The surface this nanobody covers is mostly helical and largely hydrophobic, with a few charged residues around it. It belongs to the N-terminal domain of a resolvase from Lachnospiraceae.

Target sequence: MENQKHQYTALYERTNHMSGPYELNGILTQKELLTEYAKSHNFSEIKHYSDEGVSGTKFDRPTLNELLREAEAGNISTVIVKDVSRIGREMVAVLHIVAELKKNNVRVITVAEGLDTCSEAWKGVL

Starting nanobody: QVQLVESGGGLVQPGGRLRLSCAASGFTFPPALMQWYRQSPGTERELVAAILVVVGITDYGDSVKGRFTISRDNAKTTVYLEMNSLKPEDTATYYCSAYYRGRTYWGRGTQVTVSS

Structure prediction before any mutation:
């Protein structure tokens, strides 16, 4: 029991500016949305990863990079974000990240678009 | 062999419309992403529009938002770029690209010229 590997659900939030507490797409609003989604879909062990005031480029997303290292280490079962733009600025970069997560057996969900890498539509695509 | 073929380019007056097509062949599965890029002489290649082909999620470069629309056919083998309210600065060679199983493929391009 104590030696079994525990996996958790990573909830990733990002803004390109310092956000206010009631801002529609601010960090706190994203955290609330993702926490509510996780609870309502029975994701029981959650951990937030936030990059506030960053553009989301490879060198300007330190917390996403930490999340990716934890996923490679096998500590994460699922990554949930508000939408695809939280993952990156360019779609090719987003797909590189999603493909790497899927390769490490990490499910990726986007709440706004309903993207889910465990769905049949993604079979063979990546 | 994977192949991307662009068509629909041409000469058009400012304020005009064009529709570009990119036919994809040789893929066993739909490409995850198809994109339109453009390049004018002396400039770097610029992203115009993108579509996640399986789910239909789109994105656009800032200079074309509201004027250009990317779409796909039902078979997910052809993508289109509907270009409205064309401006002289839209003059460029337009390239189709596909991201498929970790690799990016490019077409040869089609010329769009916006001039009075």
């Amino acid at each position: 029991m104590e030696n079994q590997k525990h996996q958790y659900t990573a909830l990733y939030e990002r803004t390109n500016h310092m956000s206010g507490p009631y801002e529609l797409n601010g960090i706190l609003t994203q955290k609330e949305l993702l926490t509510e989604y996780a609870k309502s879909h029975n994701f029981s062990e959650i951990k937030h990863y936030s990059d506030e005031g960053v553009s989301g480029t490879k060198f300007d997303r330190p917390t996403l990079n930490e999340l990716l290292r934890e996923a490679e280490a096998g500590n994460i079962s699922t990554v949930i974000v508000k939408d695809v733009s939280r993952i990156g600025r360019e779609m090719v970069a987003v797909l590189h990240i999603v493909a790497e997560l899927k390769k490490n057996n990490v499910r990726v969900i986007t709440v706004a678009e309903g993207l889910d890498t465990c769905s049949e539509a993604w079979k063979g695509v990546l | 062999q994977v192949q991307l073929v662009e068509s629909g380019g041409g000469l058009v007056q400012p304020g005009g419309r064009l529709r570009l097509s990119c036919a994809a062949s040789g893929f066993t599965f739909p490409p995850a992403l198809m994109q339109w890029y453009r390049q004018s002489p002396g400039t770097e290649r610029e992203l115009v529009a993108a579509i996640l082909v399986v789910v239909g999620i789109t994105d656009y470069g800032d200079s074309v938002k509201g004027r250009f629309t990317i779409s796909r056919d039902n078979a997910k083998t052809t993508v289109y770029l509907e270009m409205n309210s064309l401006k002289p600065e839209d003059t460029a060679t337009y390239y189709c690209s596909a991201y498929y199983r970790g690799r990016t493929y490019w077409g040869r391009g089609t010329q769009v010229t916006v001039s009075s």

Residues are numbered sequentially along each chain, with no antibody numbering scheme. All structures and effects described here come from computation, not experiment.

In the starting model, the binder's Ala32 and Leu33 (CDR1), Leu52 (CDR2) and Tyr99 (CDR3) cover a target helix carrying Met91, Val92, Leu95 and His96. The binder's Phe29 and Val54 reach the target's C-terminal stretch, from Ala121 onward, while its Ile57 meets the target's Glu113. Each variant is built on the best design so far, called the template, and compared with it.

## Variant 1: R101S

The R101S change is predicted to hurt binding. The binder's Arg101, in CDR3, grazes the target's Gly124, Val125 and Leu126, whereas the shorter serine only brushes Leu126. Even light contact with the end of the target chain seems worth having, so arginine stays.

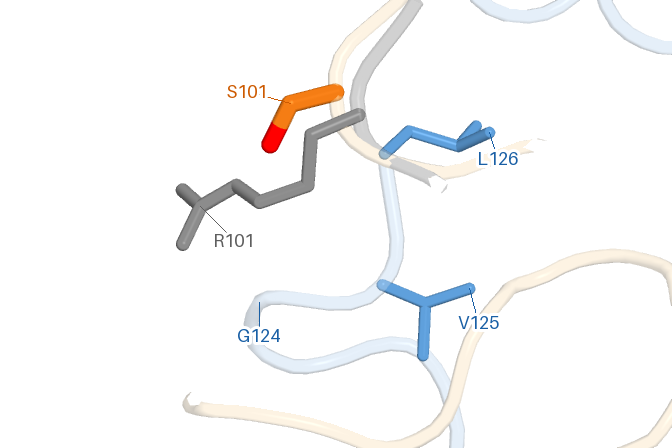
R101S beside the target's Gly124, Val125 and Leu126, with the old side chain in gray, the new one in orange and target residues in blue. Only one of the repeated predictions is pictured each time, with dashes for its possible hydrogen bonds; the text follows the consensus of the predictions, so the two can differ.

## Variant 2: I57W and Y99N

Following I57W and Y99N, the target is expected to be bound far worse than by the template. The binder's Ile57 rests against the target's Glu113, while Tyr99 lies across the target's Val92, Leu95 and His96 and hydrogen-bonds to the histidine. The variant cannot be placed reliably on the target. Added bulk at 57 or the lost ring at 99 could be responsible, and neither substitution is kept.

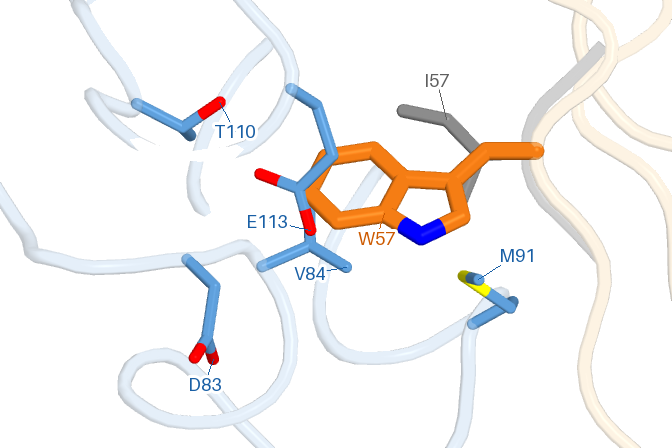
I57W laid onto the template's pose, near the target's Val84, Met91 and Glu113.

## Variant 3: A32V and Y99T

With A32V and Y99T, predicted affinity falls sharply. The binder's Ala32 sits against the target's Leu95, which Tyr99 also touches. Valine adds branching and threonine removes the aromatic ring, so the pair may crowd one side of that leucine while uncovering another. No dependable binding arrangement emerges, and both are dropped.

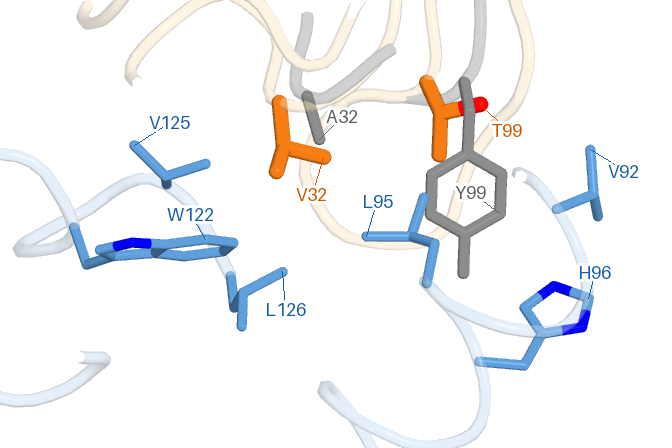
A32V and Y99T with the target's Val92, Leu95, His96, Trp122 and Val125.

## Variant 4: T58V

The T58V variant is likely to bind the target about as well as the template. Threonine and valine have similar shapes, and either one at this CDR2 position only skims the target's Met91. The hydroxyl appears to matter little so far out on the interface. The template keeps Thr58.

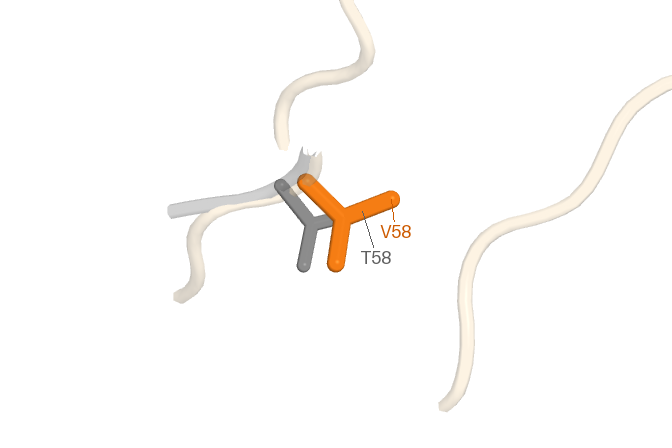
T58V, with no target residue close enough to be drawn.

## Variant 5: A32Y and Y99F

Together, A32Y and Y99F greatly weaken predicted binding. The model gives no trustworthy complex, so there are no new contacts to read. Phenylalanine at 99 retains a ring but cannot make tyrosine's hydrogen bond to the target's His96. Tyrosine at 32 is the more drastic change, putting a large ring where a methyl group met the target's Leu95, but this pair alone cannot settle the cause. Both are discarded.

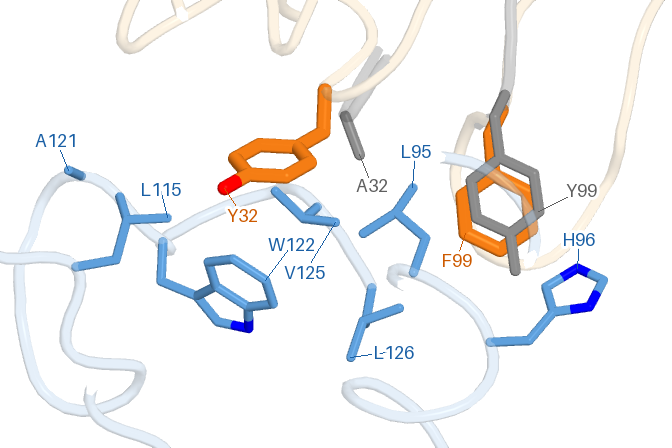
A32Y and Y99F among the target's Leu95, His96, Trp122 and Val125.

## Variant 6: A32F

Within the binder, A32F steeply decreases computed affinity for the target. Alanine's fit against the target's Leu95 gives way to an uncertain placement of the whole nanobody, this time from a single substitution. Phenylalanine is hydrophobic like its surroundings, so size is the probable problem, which also fits the valine and tyrosine variants. Ala32 stays.

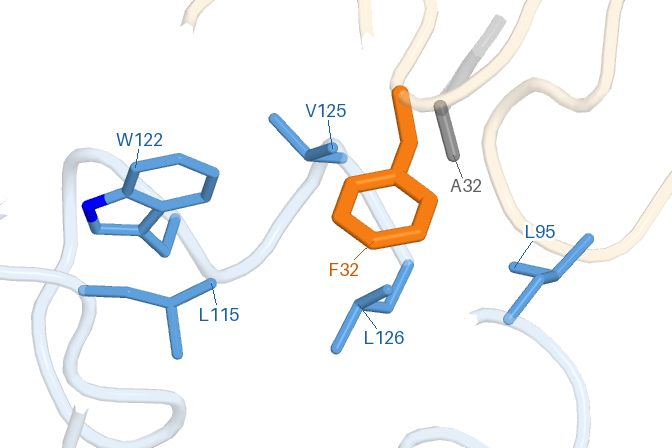
A32F near the target's Leu95, Leu115, Trp122, Val125 and Leu126.

## Variant 7: V54T and Y99V

The combined V54T and Y99V change is predicted to hurt binding badly. The binder's Val54 nestles against the target's Ala121 and Val125, and threonine brings a hydroxyl into that nonpolar spot. Valine at 99 lacks the tyrosine's reach along the helix. Either could explain why the model finds no convincing complex, and the template is unchanged.

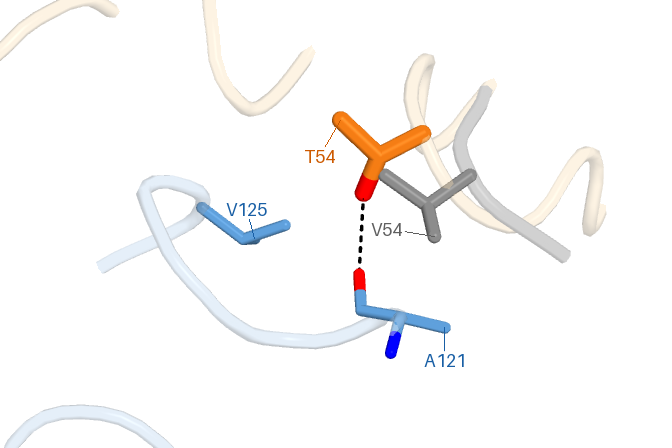
V54T next to the target's Ala121 and Val125.

## Variant 8: F29W and Y100R

Following F29W and Y100R, the target should be bound far better than by the template, according to the model. The binder's Phe29 lay against the target's Gly124, but Trp29 makes no lasting contact. In CDR3 the reverse happens: Tyr100 had no consistent partner, while Arg100 hydrogen-bonds to the backbone of Gly124. Arginine's long, flexible side chain is well suited to reaching exposed carbonyls near the end of a helix.

Other contacts shift too. The binder's Pro30 meets the target's Val125, Val55 meets Trp122, and Arg101 forms a backbone-to-backbone hydrogen bond with Val125, while Leu52 loses touch with Leu95. A closer grip on the target's C-terminal stretch plausibly explains the gain, though neither substitution can be credited alone. This variant becomes the template.

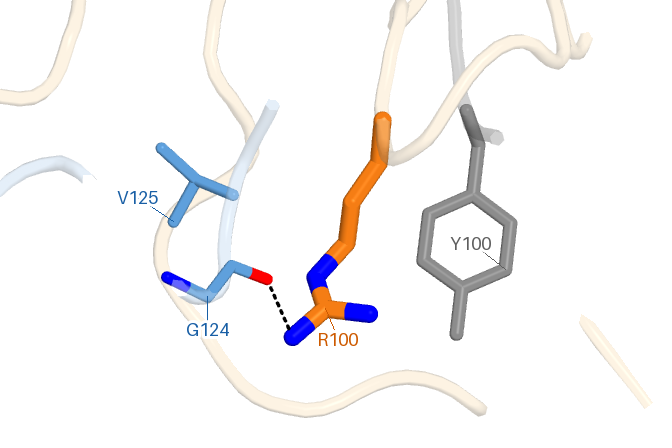
Y100R beside the target's Gly124 and Val125.

## Variant 9: L52R

L52R sends predicted affinity steeply down. The binder's Leu52 lies against the target's Met91, and with arginine the nanobody has no well-defined position. A long, charged side chain probably fits poorly on this greasy patch. Leucine is retained.

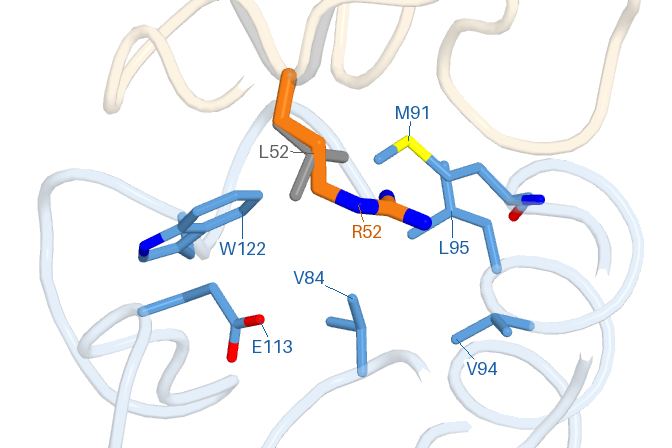
L52R laid onto the template's pose, among the target's Val84, Met91, Leu95, Glu113 and Trp122.

## Variant 10: Y99F

The Y99F variant is expected to bind about as avidly as the template. Phenylalanine keeps the contacts with the target's Leu95 and His96, while giving up Val92 and the hydrogen bond to His96. The ring therefore seems to matter more than the hydroxyl. This also points to A32Y as the main trouble in variant 5, although the template has changed since then. With nothing gained, Tyr99 stays.

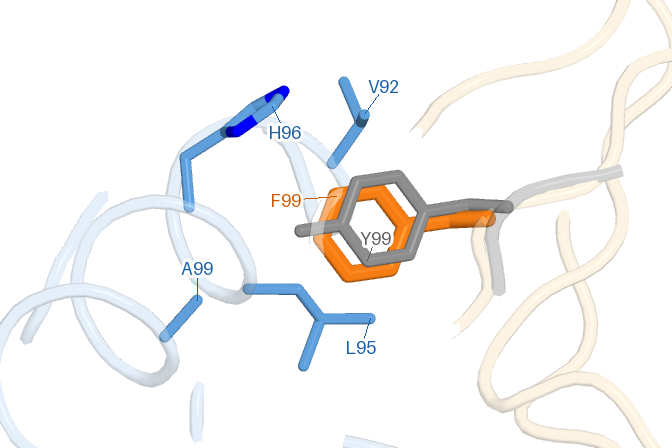
Y99F against the target's Val92, Leu95, His96 and Ala99.

## Variant 11: A32R and L33V

A32R with L33V severely weakens modelled binding. In this template the binder's Ala32 touches the target's Val125, and Leu33 spans Met91, Val92 and Leu95. The variant yields no credible complex. Arginine is another large residue at a seemingly tight position, and valine may be too short to stand in for leucine, but their effects cannot be separated. Neither is carried forward.

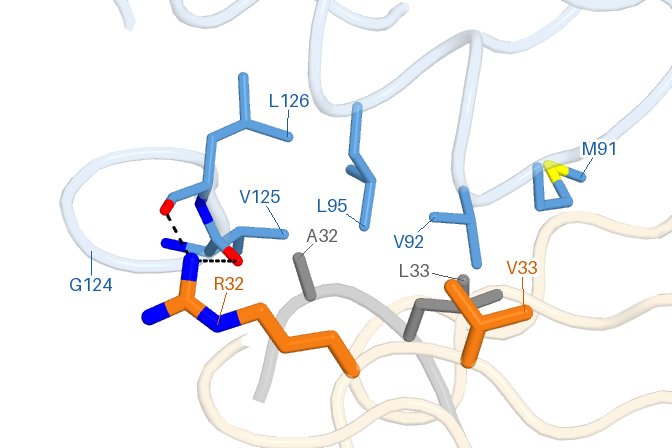
A32R and L33V with the target's Met91, Val92, Leu95 and Val125.

## Variant 12: V54L

The V54L change in the binder increases its predicted affinity for the target. Val54 touches the target's Ala121 and Trp122, while Leu54 here rests mainly on Trp122. Elsewhere, the binder's Pro30 loosens from Val125, and Tyr99 loses its hydrogen bond to His96. The longer aliphatic side chain may fit the tryptophan better, though the contacts alone do not explain the gain. Leu54 joins the template.

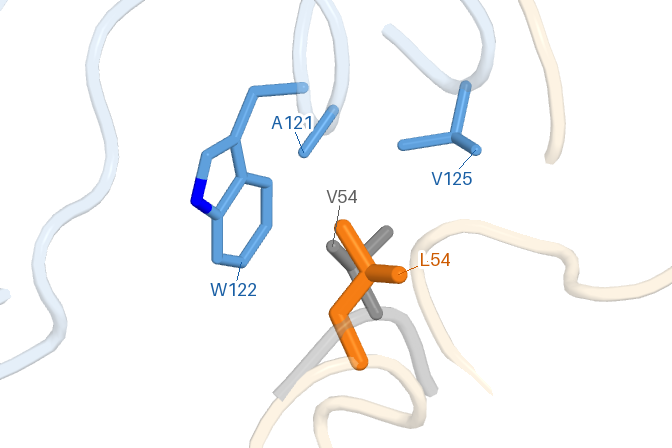
V54L beside the target's Ala121, Trp122 and Val125.

## Variant 13: I57T

The I57T change is predicted to help binding. Both side chains sit against the target's Glu113, and the only difference in contacts is a lost hydrogen bond from the binder's Arg101 to the backbone of the target's Gly124. A smaller, polar residue may be a more comfortable neighbor for a carboxylate, although no new hydrogen bond appears. Thr57 is carried forward.

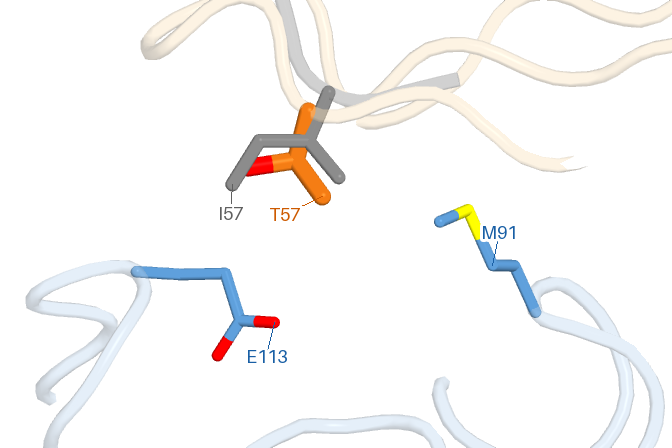
I57T near the target's Met91 and Glu113.

## Variant 14: L33D and L54T

After L33D and L54T, the target is expected to be bound much more weakly than by the template. Aspartate puts a charge where the binder's Leu33 covers the target's Met91, Val92 and Leu95. Threonine shortens the side chain facing Ala121 and Trp122 and makes it polar. Both hydrophobic patches are presumably disturbed, and the model cannot settle on a complex. Both leucines stay.

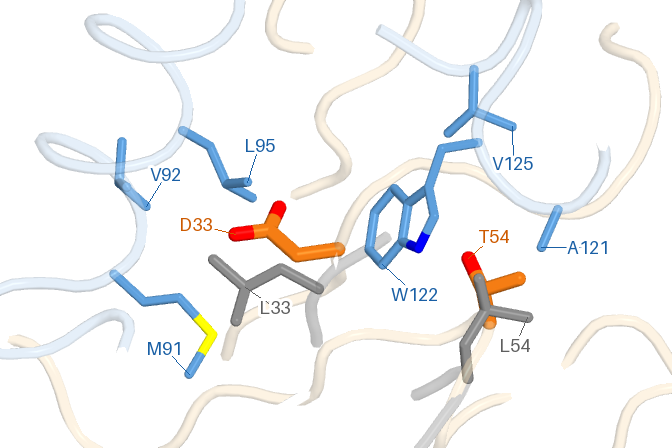
L33D and L54T with the target's Met91, Val92, Leu95, Ala121 and Trp122.

## Variant 15: L54Y

With L54Y, computed affinity drops a long way. Tyrosine still touches the target's Ala121 and Trp122, as leucine does in the current template. The losses come elsewhere: the binder's framework residue Leu47 parts from the target's Glu90, and Arg101 from Leu126. The larger ring may nudge the whole nanobody out of position. The template keeps Leu54.

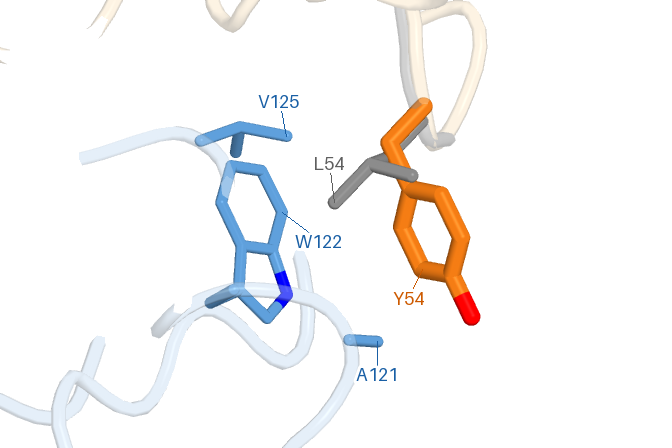
L54Y against the target's Ala121, Trp122 and Val125.

## Variant 16: P30G and Y99R

The P30G and Y99R variant is likely to bind far less avidly than the template. The binder's Pro30 only grazes the target's Val125, but glycine could make CDR1 floppier. Arginine replaces the ring lying on the target's Leu95 and His96 with a flexible, charged chain. No reliable complex is found to distinguish these explanations, and both substitutions are dropped.

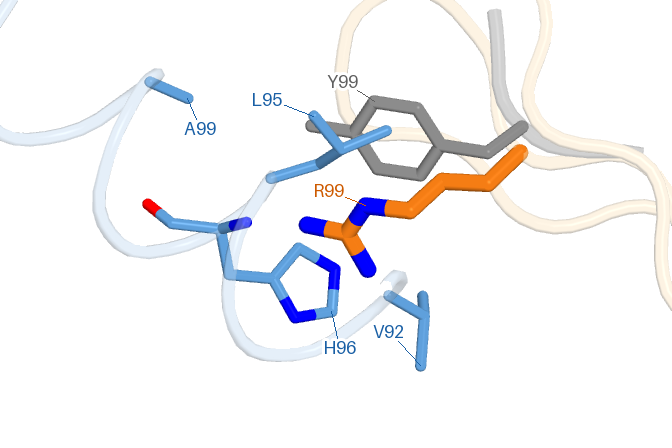
Y99R laid onto the template's pose, near the target's Val92, Leu95, His96 and Ala99.

## Variant 17: Y99L and R100L

Y99L with R100L is predicted to weaken binding. Leu99 keeps the target's Leu95 but no longer reaches His96. Leu100 cannot make arginine's side-chain hydrogen bond to the Gly124 backbone and merely brushes Val125, with which the binder's Arg101 also loses close contact. Both substitutions give something up, so either may contribute, and the template stands.

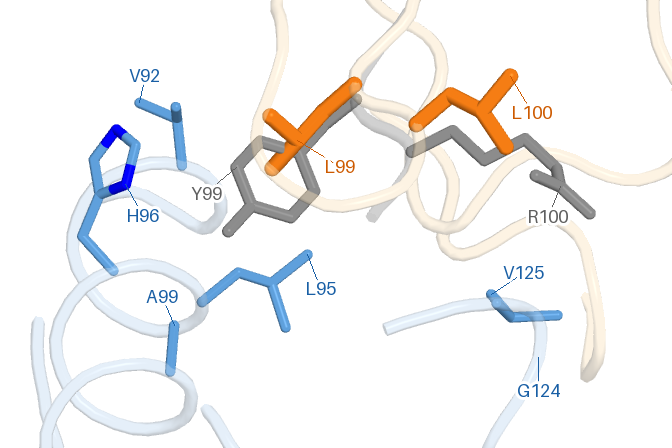
Y99L and R100L with the target's Leu95, His96, Gly124 and Val125.

## The resulting design

The best design overall is variant 13, carrying F29W, V54L, I57T and Y100R. It is predicted to bind far better than the starting nanobody, and its interface is modelled with confidence.

Final sequence: QVQLVESGGGLVQPGGRLRLSCAASGFTWPPALMQWYRQSPGTERELVAAILVLVGTTDYGDSVKGRFTISRDNAKTTVYLEMNSLKPEDTATYYCSAYRRGRTYWGRGTQVTVSS

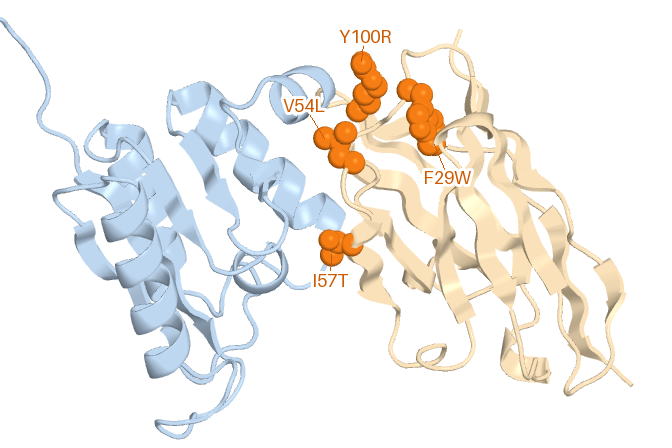
The whole final complex, with the target in pale blue, the binder in pale orange and the side chains that differ from the start as orange spheres.

## What this target wants

The predictions favor hydrophobic cover for the target helix that carries Met91, Val92 and Leu95. The binder's Leu33 spans these residues, and Leu52 meets Met91 and nearby Val84, with Gln35 on Val92 and Leu47 on Glu90 at the edges. Position 99 does best with an aromatic ring over Leu95 and His96, and tyrosine and phenylalanine serve about equally.

At the target's C-terminal stretch, the models favor a mix of nonpolar fit and backbone hydrogen bonds. That means a small alanine at binder position 32 against Val125, leucine at 54 against Ala121 and Trp122, and Val55 beside that tryptophan. Arg100, which was only tested alongside Trp29 when introduced, reaches the Gly124 backbone, while Arg101 pairs its backbone with Val125 and lies along Leu126. Next to the target's Glu113, threonine at 57 is preferred to isoleucine.

The clearest things to avoid, by these predictions, are bulk at 32, arginine at 52, tyrosine at 54 and shortening Arg101 to serine. Replacing Leu33, putting threonine at 54 or removing the ring at 99 also looks risky, though those changes were only tried in pairs.